The target is a HAD-IIIA family hydrolase.

Target sequence: MKKIKALLLDLDGTIRRPTSGKFIEDPNDQEPIEEAIKTIKIYHQEGWIIIGITYQGGVAAGHKSLKSAIEEQRKTLEIFPLLSYIYFCPDFEGNLCYGVSRENIDLIHEMHKEFLGQFRKPNCGMISAALKSFKNLSKALMVGDRLEDEEAAKNAGIHFLSADIWRFPPIDREF

Starting minibinder: MKVRLGDVEFDLDPANYTEEVAKRFIEKLREVDPGADVDEVERQIRNLPPELAIRVMARLAERYKRSQ

The predicted pose of the binder on its target:
């Protein structure tokens, strides 16, 4: 069985940013961070499976609907074709987690009741659910731009790298 | 892999990676890039496997080169 390497990416401020300058509230109000695109390609070429991990506090606060948050993650999968899946938590208490692919929406909190109350970072429920989805996981790296991302990785027992250090791929082509 | 940081070239290879190589890289980074948060960089790479730590070091050297 092939050994799996999993790259777990925070989304906002790590691979994407709002086009309006504050928060992503419309699914189309997002653009990629260019250095993240380049770095994702390198990891993909080395055989890493690439997964998004995001807390959607805007749903909890009532700034956007759950449906809009799902569409937003679907749009991110369009923008980043090398991402395979996105986990998100939409509630303050960390009791809900959805998994989004191009094909399906999964109710992760129904599949992983052991993580109820733990899906919101810095708790590691989303990360742990992602790690459990692999039969032969050999490595995992969490990347994010906030302290709660690092704490979630620590709580899950995996490596962490800050987004601003992670995003600087070497230039292989000098001018 | 050969990585240049300032006037020093490092041979960053997972097979030859040691804590001393990392320490020497960090010391040079502190010297040539005083604006870098070198203590945070060191904290981040101490817990990475050699392959990932070397990638980070190469990226930091490239960031420094571009800032010149």
């Amino acid at each position: 069985m092939k050994k799996i390497k999993a790259l777990l990416l925070d989304l906002d401020g790590t691979i994407r940013r709002p086009t309006s300058g504050k928060f992503i509230e419309d699914p189309n109000d997002q653009e990629p961070i260019e250095e993240a695109i380049k770095t994702i390609k390198i990891y993909h070429q080395e055989g890493w499976i690439i997964i998004g991990i995001t807390y959607q506090g805007g749903v909890a606060a009532g700034h956007k609907s759950l449906k809009s948050a799902i569409e937003e993650q679907r749009k991110t999968l369009e923008i980043f074709p090398l991402l395979s899946y996105i986990y998100f938590c939409p509630d303050f208490e960390g009791n809900l987690c959805y998994g989004v692919s191009r094909e399906n929406i999964d109710l992760i909190h129904e599949m992983h009741k052991e993580f109820l109350g733990q899906f919101r970072k810095p708790n590691c429920g989303m990360i742990s659910a992602a790690l459990k989805s692999f039969k032969n996981l050999s490595k995992a790296l969490m990347v994010g731009d906030r302290l709660e991302d690092e704490e979630a990785a620590k709580n899950a027992g995996i490596h962490f790298l800050s987004a601003d250090i992670w995003r600087f791929p070497p230039i292989d082509r000098e001018f | 892999m050969k990585v240049r940081l300032g006037d020093v070239e490092f041979d960053l290879d997972p097979a030859n990676y040691t804590e001393e190589v990392a320490k020497r890289f960090i010391e040079k980074l502190r010297e040539v890039d005083p604006g870098a948060d070198v203590d945070e960089v060191e904290r981040q790479i101490r817990n990475l496997p050699p392959e990932l730590a070397i990638r980070v070091m190469a990226r930091l050297a490239e960031r420094y080169k571009r800032s010149q």

No binding was measured; every structure and outcome described here is a computed prediction.

## Step 1: Position 44

Introducing Gln44→Leu into the binder decreases its predicted affinity. Gln44, in helix 2, lies against the target's Leu161 and Ile165 and hydrogen-bonds to the backbone of target Ser162. Leucine suits those nonpolar neighbours but cannot supply the hydrogen bond, which may be why the variant has no reliably predicted binding position. The starting design remains the template, the best design so far, on which the next step builds.

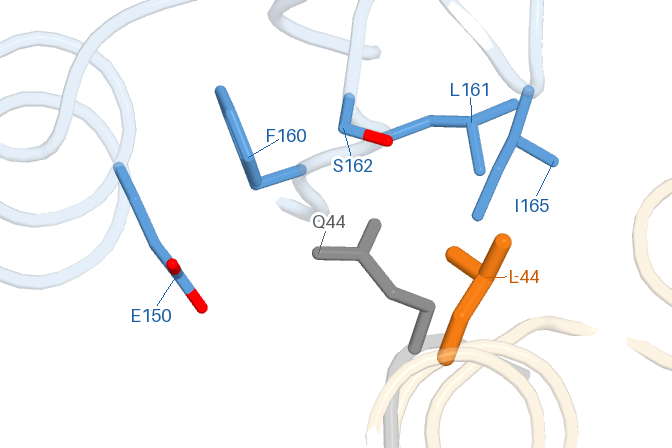
Gln44→Leu overlaid on the template's pose, with the old side chain gray, the new one orange and target residues, including Leu161, Ser162 and Ile165, blue. Only one of the repeated predictions is pictured each time, with dashes for its possible hydrogen bonds; the discussion ignores those that don't recur across predictions.

## Step 2: Positions 51 and 65

Following Glu51→Ala + Lys65→Gly, the target is expected to be bound worse than by the template. Both positions lie in helix 3, where Glu51 only grazes target Lys139 and Lys65 has no steady partner. Such sparse contacts do not explain why the variant's placement becomes uncertain, although glycine may loosen the helix. The template is kept.

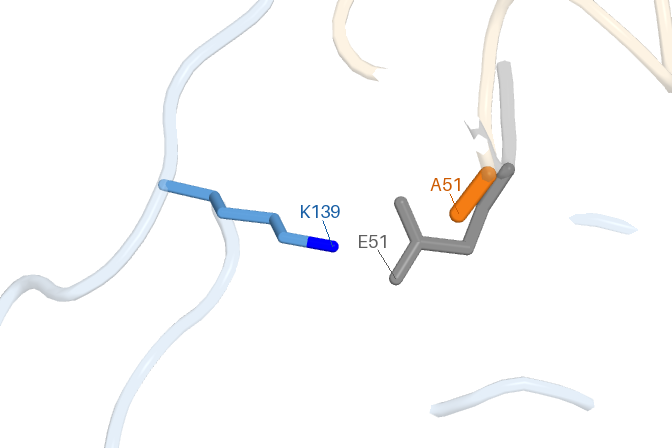
Glu51→Ala overlaid on the template's pose beside target Lys139.

## Step 3: Positions 36 and 60

With Ala36→Leu + Leu60→Ile in place, the target is predicted to be engaged better than by the template. Neither original residue makes a consistent contact, whereas Leu36, in a loop, and Ile60, in helix 3, both meet target Phe168. The binder shifts: its Tyr64 also reaches Phe168, while Val56 leaves target Ile165 and Arg59 leaves target Phe168 and Pro169. Surrounding the aromatic ring with nonpolar groups plausibly outweighs these losses. Both replacements enter the template, and share the credit.

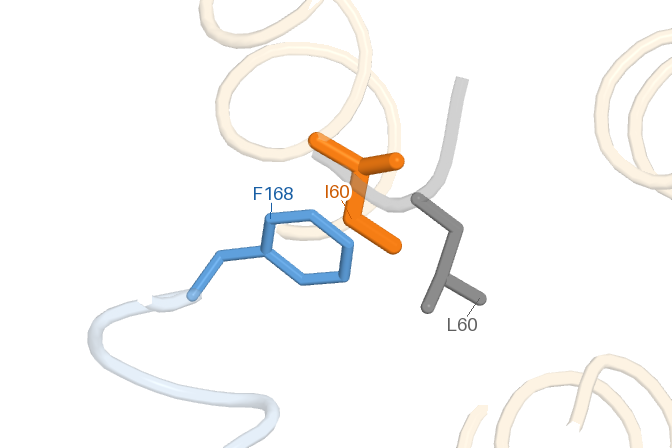
Leu60→Ile beside target Phe168.

## Step 4: Positions 44 and 47

In the variant Gln44→Phe + Asn47→Tyr, computed affinity falls far below the template's. These helix 2 residues normally hydrogen-bond to target Ser162 and His159, with Asn47 using its backbone. The variant cannot be placed with confidence. Losing the glutamine amide may matter, as in step 1, and two large rings may crowd the interface. Neither is retained.

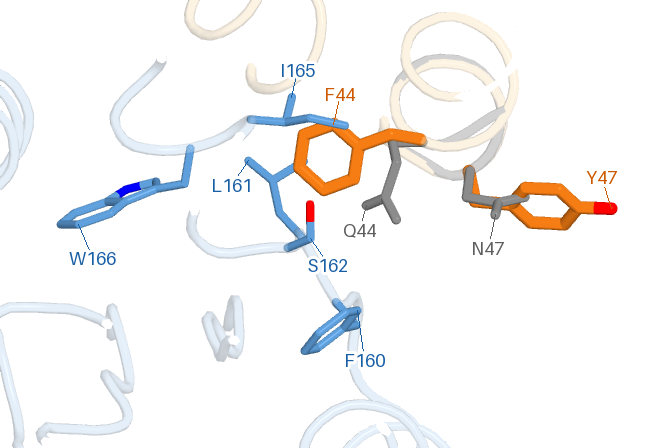
Gln44→Phe + Asn47→Tyr overlaid on the template's pose near target Leu161, Ser162 and Ile165.

## Step 5: Position 36

The Leu36→Thr replacement severely compromises predicted affinity. Leu36 rests against target Phe168, and with threonine no dependable complex emerges. A shorter, polar, β-branched side chain probably covers the ring poorly. Size alone seems insufficient as an explanation, since the starting design docks with alanine here. Leucine stays.

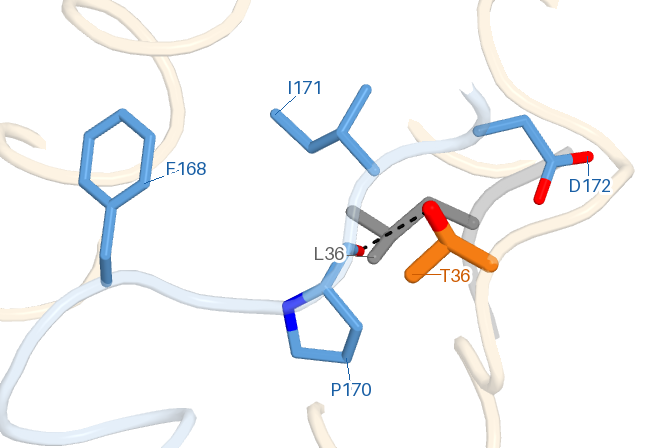
Leu36→Thr near target Phe168, Pro170 and Ile171.

## Step 6: Positions 36 and 63

Introducing Leu36→Ser + Arg63→Ile greatly decreases modelled affinity. In the template, Leu36 touches target Phe168, and Arg63, in helix 3, stretches along the target loop from Phe168 to Ile171. The variant's binding position is unresolved. Serine probably shares threonine's shortcomings and isoleucine lacks arginine's reach, but their effects cannot be separated. The template stands.

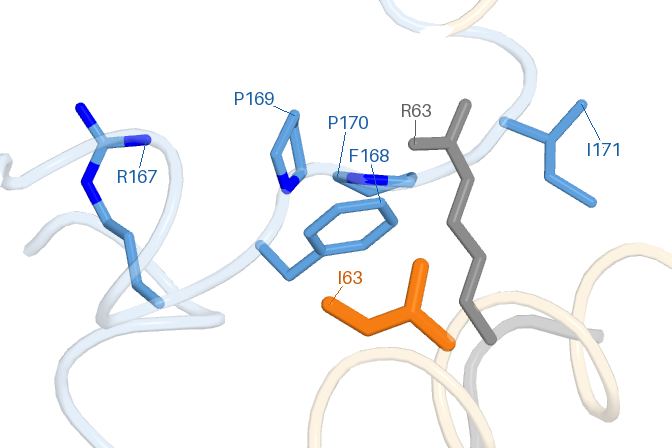
Arg63→Ile overlaid on the template's pose along target Arg167 to Ile171.

## Step 7: Position 64

Following Tyr64→Arg, the target is predicted to be bound less well than by the template. Tyr64, in helix 3, lies against the target's Phe168 and Ile171, whereas arginine finds no lasting contact. An aromatic ring appears better matched to this nonpolar patch than a flexible, charged chain, and tyrosine is kept.

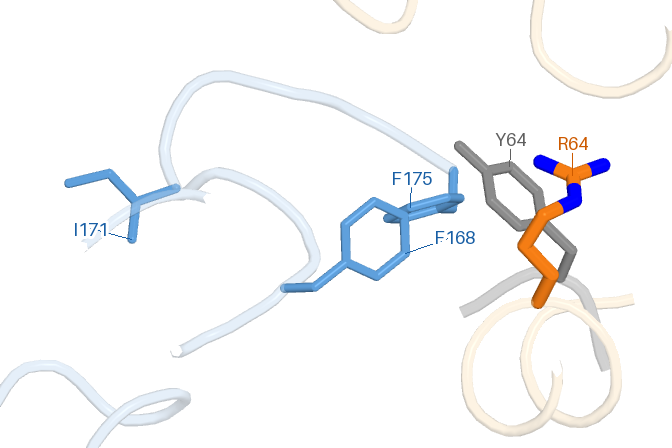
Tyr64→Arg near target Phe168, Ile171 and Phe175.

## Step 8: Positions 41 and 60

With Val41→Leu + Ile60→Leu in place, modelled engagement is far worse than the template's. Val41, in helix 2, contacts target Ile165, and Ile60 contacts target Phe168; the variant has no trustworthy fit. Both replacements preserve hydrophobicity while moving the side chain's branch point, which suggests that shape matters at one or both sites. The pair is discarded.

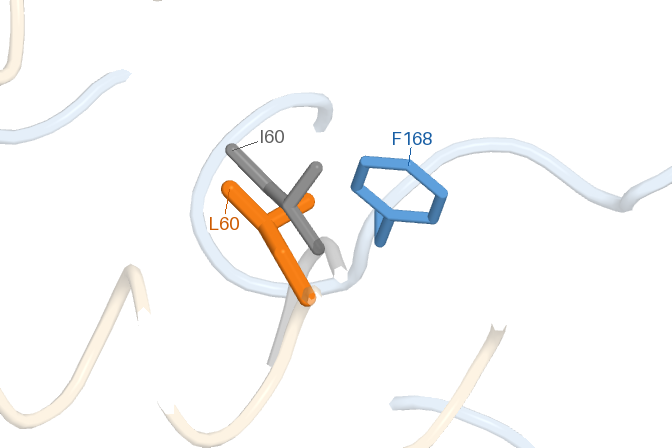
Ile60→Leu beside target Phe168.

## Step 9: Positions 51 and 59

For the variant Glu51→Met + Arg59→Gly, predicted affinity drops sharply relative to the template. Glu51 forms a salt bridge with target Lys139, and Arg59 hydrogen-bonds to target Thr39. Neither new side chain can reproduce these interactions, and glycine may also destabilize helix 3. Any of these could explain the uncertain docking, and the template is unchanged.

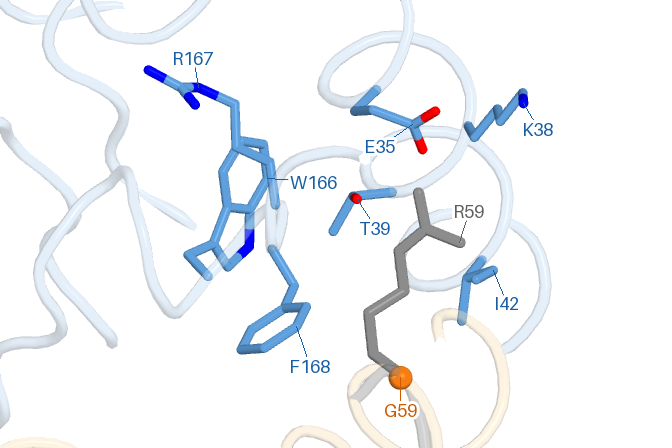
Arg59→Gly overlaid on the template's pose near target Glu35, Thr39, Ile42 and Trp166.

## Step 10: Positions 36, 48, 56 and 64

The combination Leu36→Phe + Leu48→Thr + Val56→Phe + Tyr64→Ile strongly compromises computed affinity. In the template, Leu36 and Tyr64 meet target Phe168, Val56 meets target Leu161, and the loop residue Leu48 skims the target's strands. No convincing arrangement is found for the variant. The phenylalanines may be too bulky, but four simultaneous replacements leave the cause open. None is carried forward.

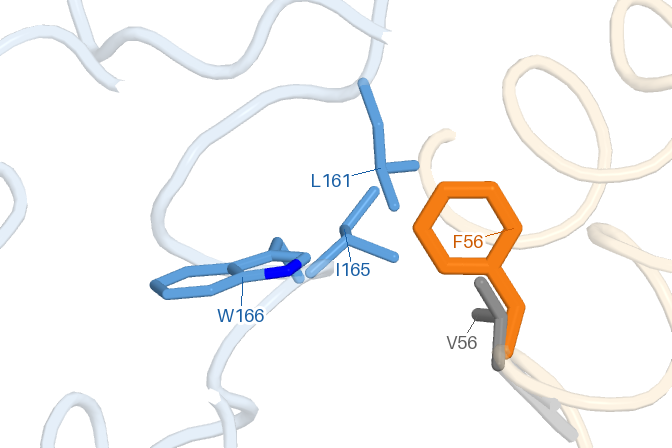
Val56→Phe overlaid on the template's pose near target Leu161, Ile165 and Trp166.

## Step 11: Positions 47 and 63

Introducing Asn47→Met + Arg63→Ile greatly lowers expected affinity and leaves the binder's placement in doubt. Asn47 bonds to target His159 through its backbone, which methionine could in principle also do. Suspicion therefore leans toward losing Arg63's long contact with the target's Phe168 loop, as in step 6, although Ile63 is not tested alone. The template is retained.

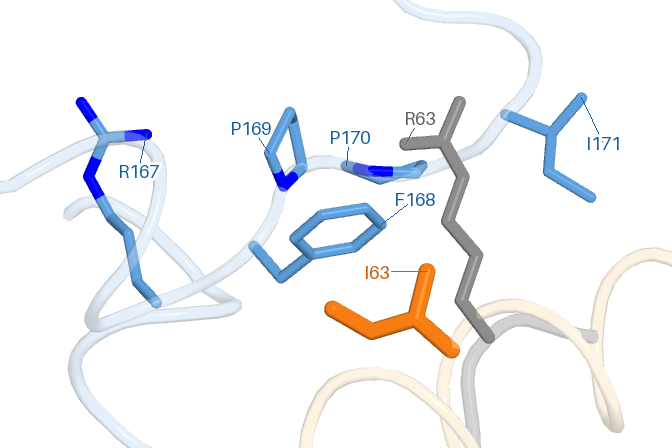
Arg63→Ile overlaid on the template's pose near target Phe168, Pro169, Pro170 and Ile171.

## Step 12: Positions 39 and 60

Following Asp39→Glu + Ile60→Leu, predicted binding is weaker than the template's. Position 39, in helix 2, makes no steady contact with either side chain. Leu60 still touches target Phe168, but the binder's Leu36 and Tyr64 lose hold of that ring. Isoleucine may thus help organize its neighbours, though an effect of Glu39 is not excluded. Neither replacement is adopted.

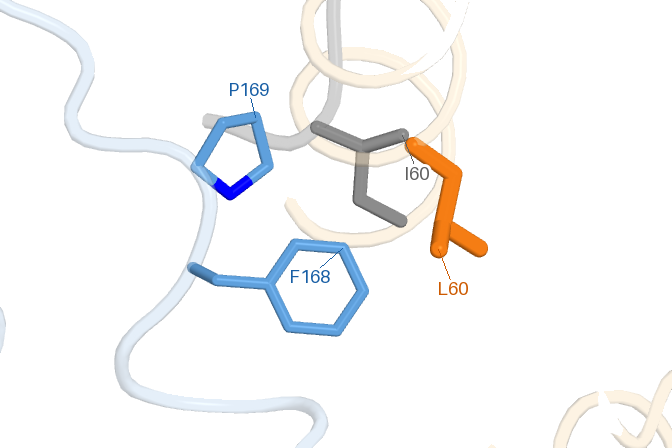
Ile60→Leu near target Phe168 and Pro169.

## Step 13: Position 55

With Arg55→Met in place, the target is expected to be engaged better than by the template. Arg55, in helix 3, lies on target Tyr43 and forms a salt bridge with target Glu46. Methionine touches both and adds target Trp48. The charge pair disappears, as does another between binder Arg43 and target Glu150. Exposed salt bridges often contribute little, so a pliable nonpolar chain against two aromatic rings may be worth more. Met55 joins the template.

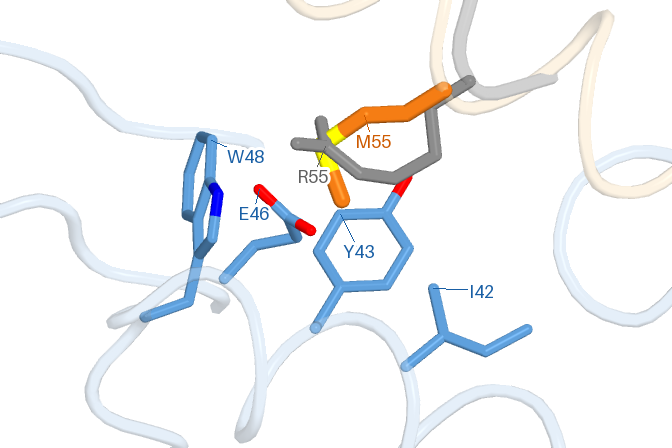
Arg55→Met among target Ile42, Tyr43, Glu46 and Trp48.

## Step 14: Positions 41 and 56

In the variant Val41→Ile + Val56→Pro, predicted affinity rises above the template's. Ile41 keeps valine's contact with target Ile165, and Pro56 settles against target Leu161, which Val56 by now only brushes. The binder's Leu48 and Leu52 gain contact with target His159, and Arg59 with target Ile42. In exchange, Gln44 leaves target Leu161, Leu52 leaves target Leu141, and Asn47 loses its hydrogen bond.

Proline usually disrupts helices, but this early in helix 3 it may be tolerated and adjust how the binder sits. The individual contributions are unknown, and both replacements are carried forward.

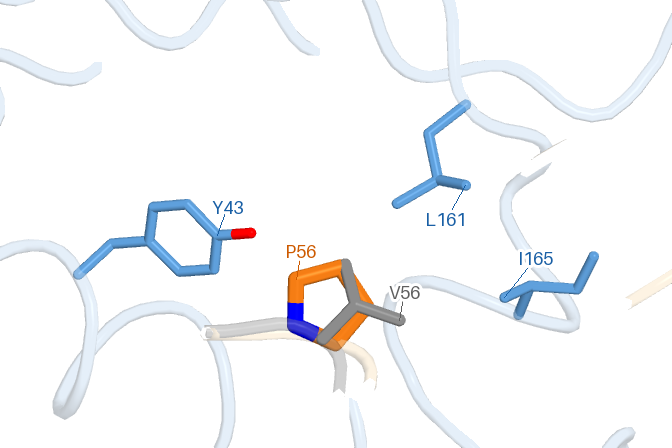
Val56→Pro near target Tyr43, Leu161 and Ile165.

## Step 15: Positions 35, 36, 51 and 63

The combination Gly35→Lys + Leu36→Gly + Glu51→Ser + Arg63→Glu severely compromises modelled affinity. Loop position 35 loses its backbone hydrogen bond to target Arg173, Gly36 gives up target Phe168, and Ser51 scarcely reaches target Lys139. Glu63 still contacts target Phe168 and Pro169, while binder Arg66 approaches the like-charged target Lys38. Losing Leu36 is a likely contributor, given step 5. The template is kept.

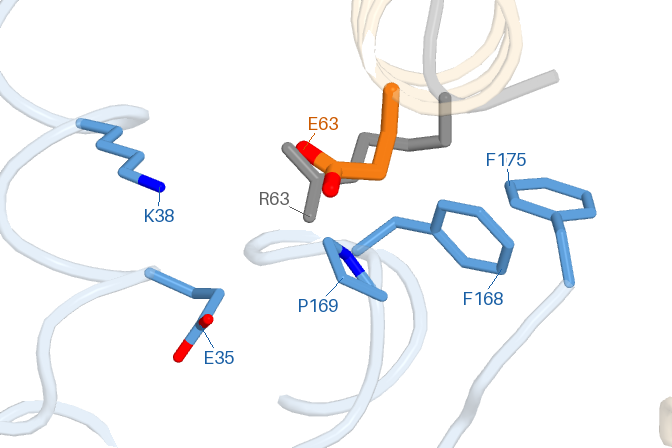
Arg63→Glu near target Glu35, Lys38, Phe168 and Pro169.

## Step 16: Positions 1, 40, 52 and 63

Introducing Met1→Gln + Glu40→Arg + Leu52→Met + Arg63→Tyr increases predicted affinity. Position 1 has no steady contact before or after. In helix 2, Glu40 merely grazes target Ile165, whereas Arg40 hydrogen-bonds to target Ser162 and forms a salt bridge with target Asp164. In helix 3, Met52 keeps leucine's contacts with the target's Trp48 and His159 and adds Lys139 and Leu141. Tyr63 preserves the contacts with target Phe168 and Pro169.

Elsewhere, binder Leu48 reaches target Leu161 and Glu51 pairs with target Lys139, although Arg66 comes close to target Lys38. Complementary charge at position 40 and fuller packing at 52 are plausible reasons for the gain, but neither is isolated. All four replacements are retained.

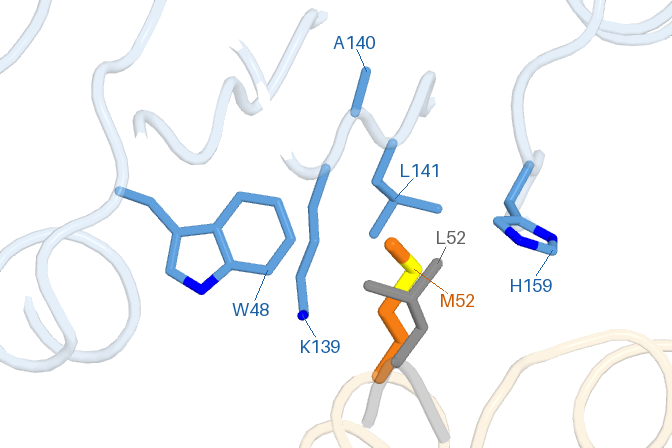
Leu52→Met among target Trp48, Lys139, Leu141 and His159.

## What the target asks of a binder

The design from step 16 is the best overall. Its interface is confidently modelled, and it is predicted to bind far better than the starting design.

Final sequence: QKVRLGDVEFDLDPANYTEEVAKRFIEKLREVDPGLDVDRIERQIRNLPPEMAIMPMARIAEYYKRSQ

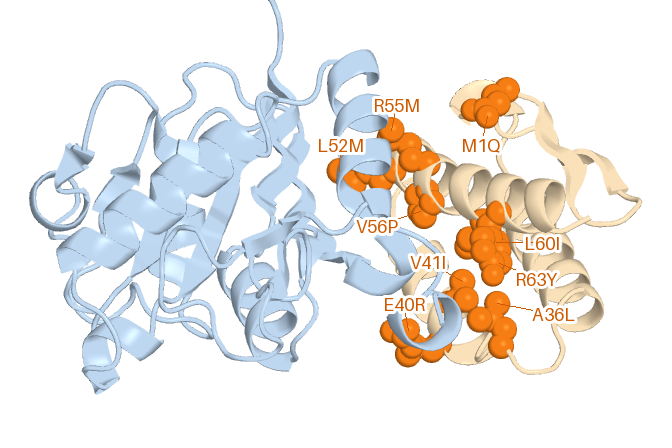
The final complex, with the target pale blue, the binder pale orange and side chains that differ from the start as orange spheres.

The predictions favor a hydrophobic cluster around target Phe168, built from the binder's Leu36, Ile60, Tyr63 and Tyr64. They also favor nonpolar side chains over the target's His159, Leu161 and Ile165, supplied by Ile41, Leu48, Pro49, Met52 and Pro56, and methionine over arginine at position 55, facing target Tyr43. Polar anchors complete the interface: Gln44 bonds to target Ser162, Arg40 to target Asp164, Glu51 to target Lys139, Arg59 to target Glu35, and Asp33 and the Gly35 backbone to target Arg173.

Single replacements argue against threonine at binder position 36, leucine at 44 and arginine at 64. Evidence from combinations, which is less certain, disfavors leucine at 60, isoleucine at 63, glycine in helix 3 and the removal of Glu51. Overall, the predictions favor added nonpolar contact where the side chain's shape fits and the hydrogen bond from Gln44 survives.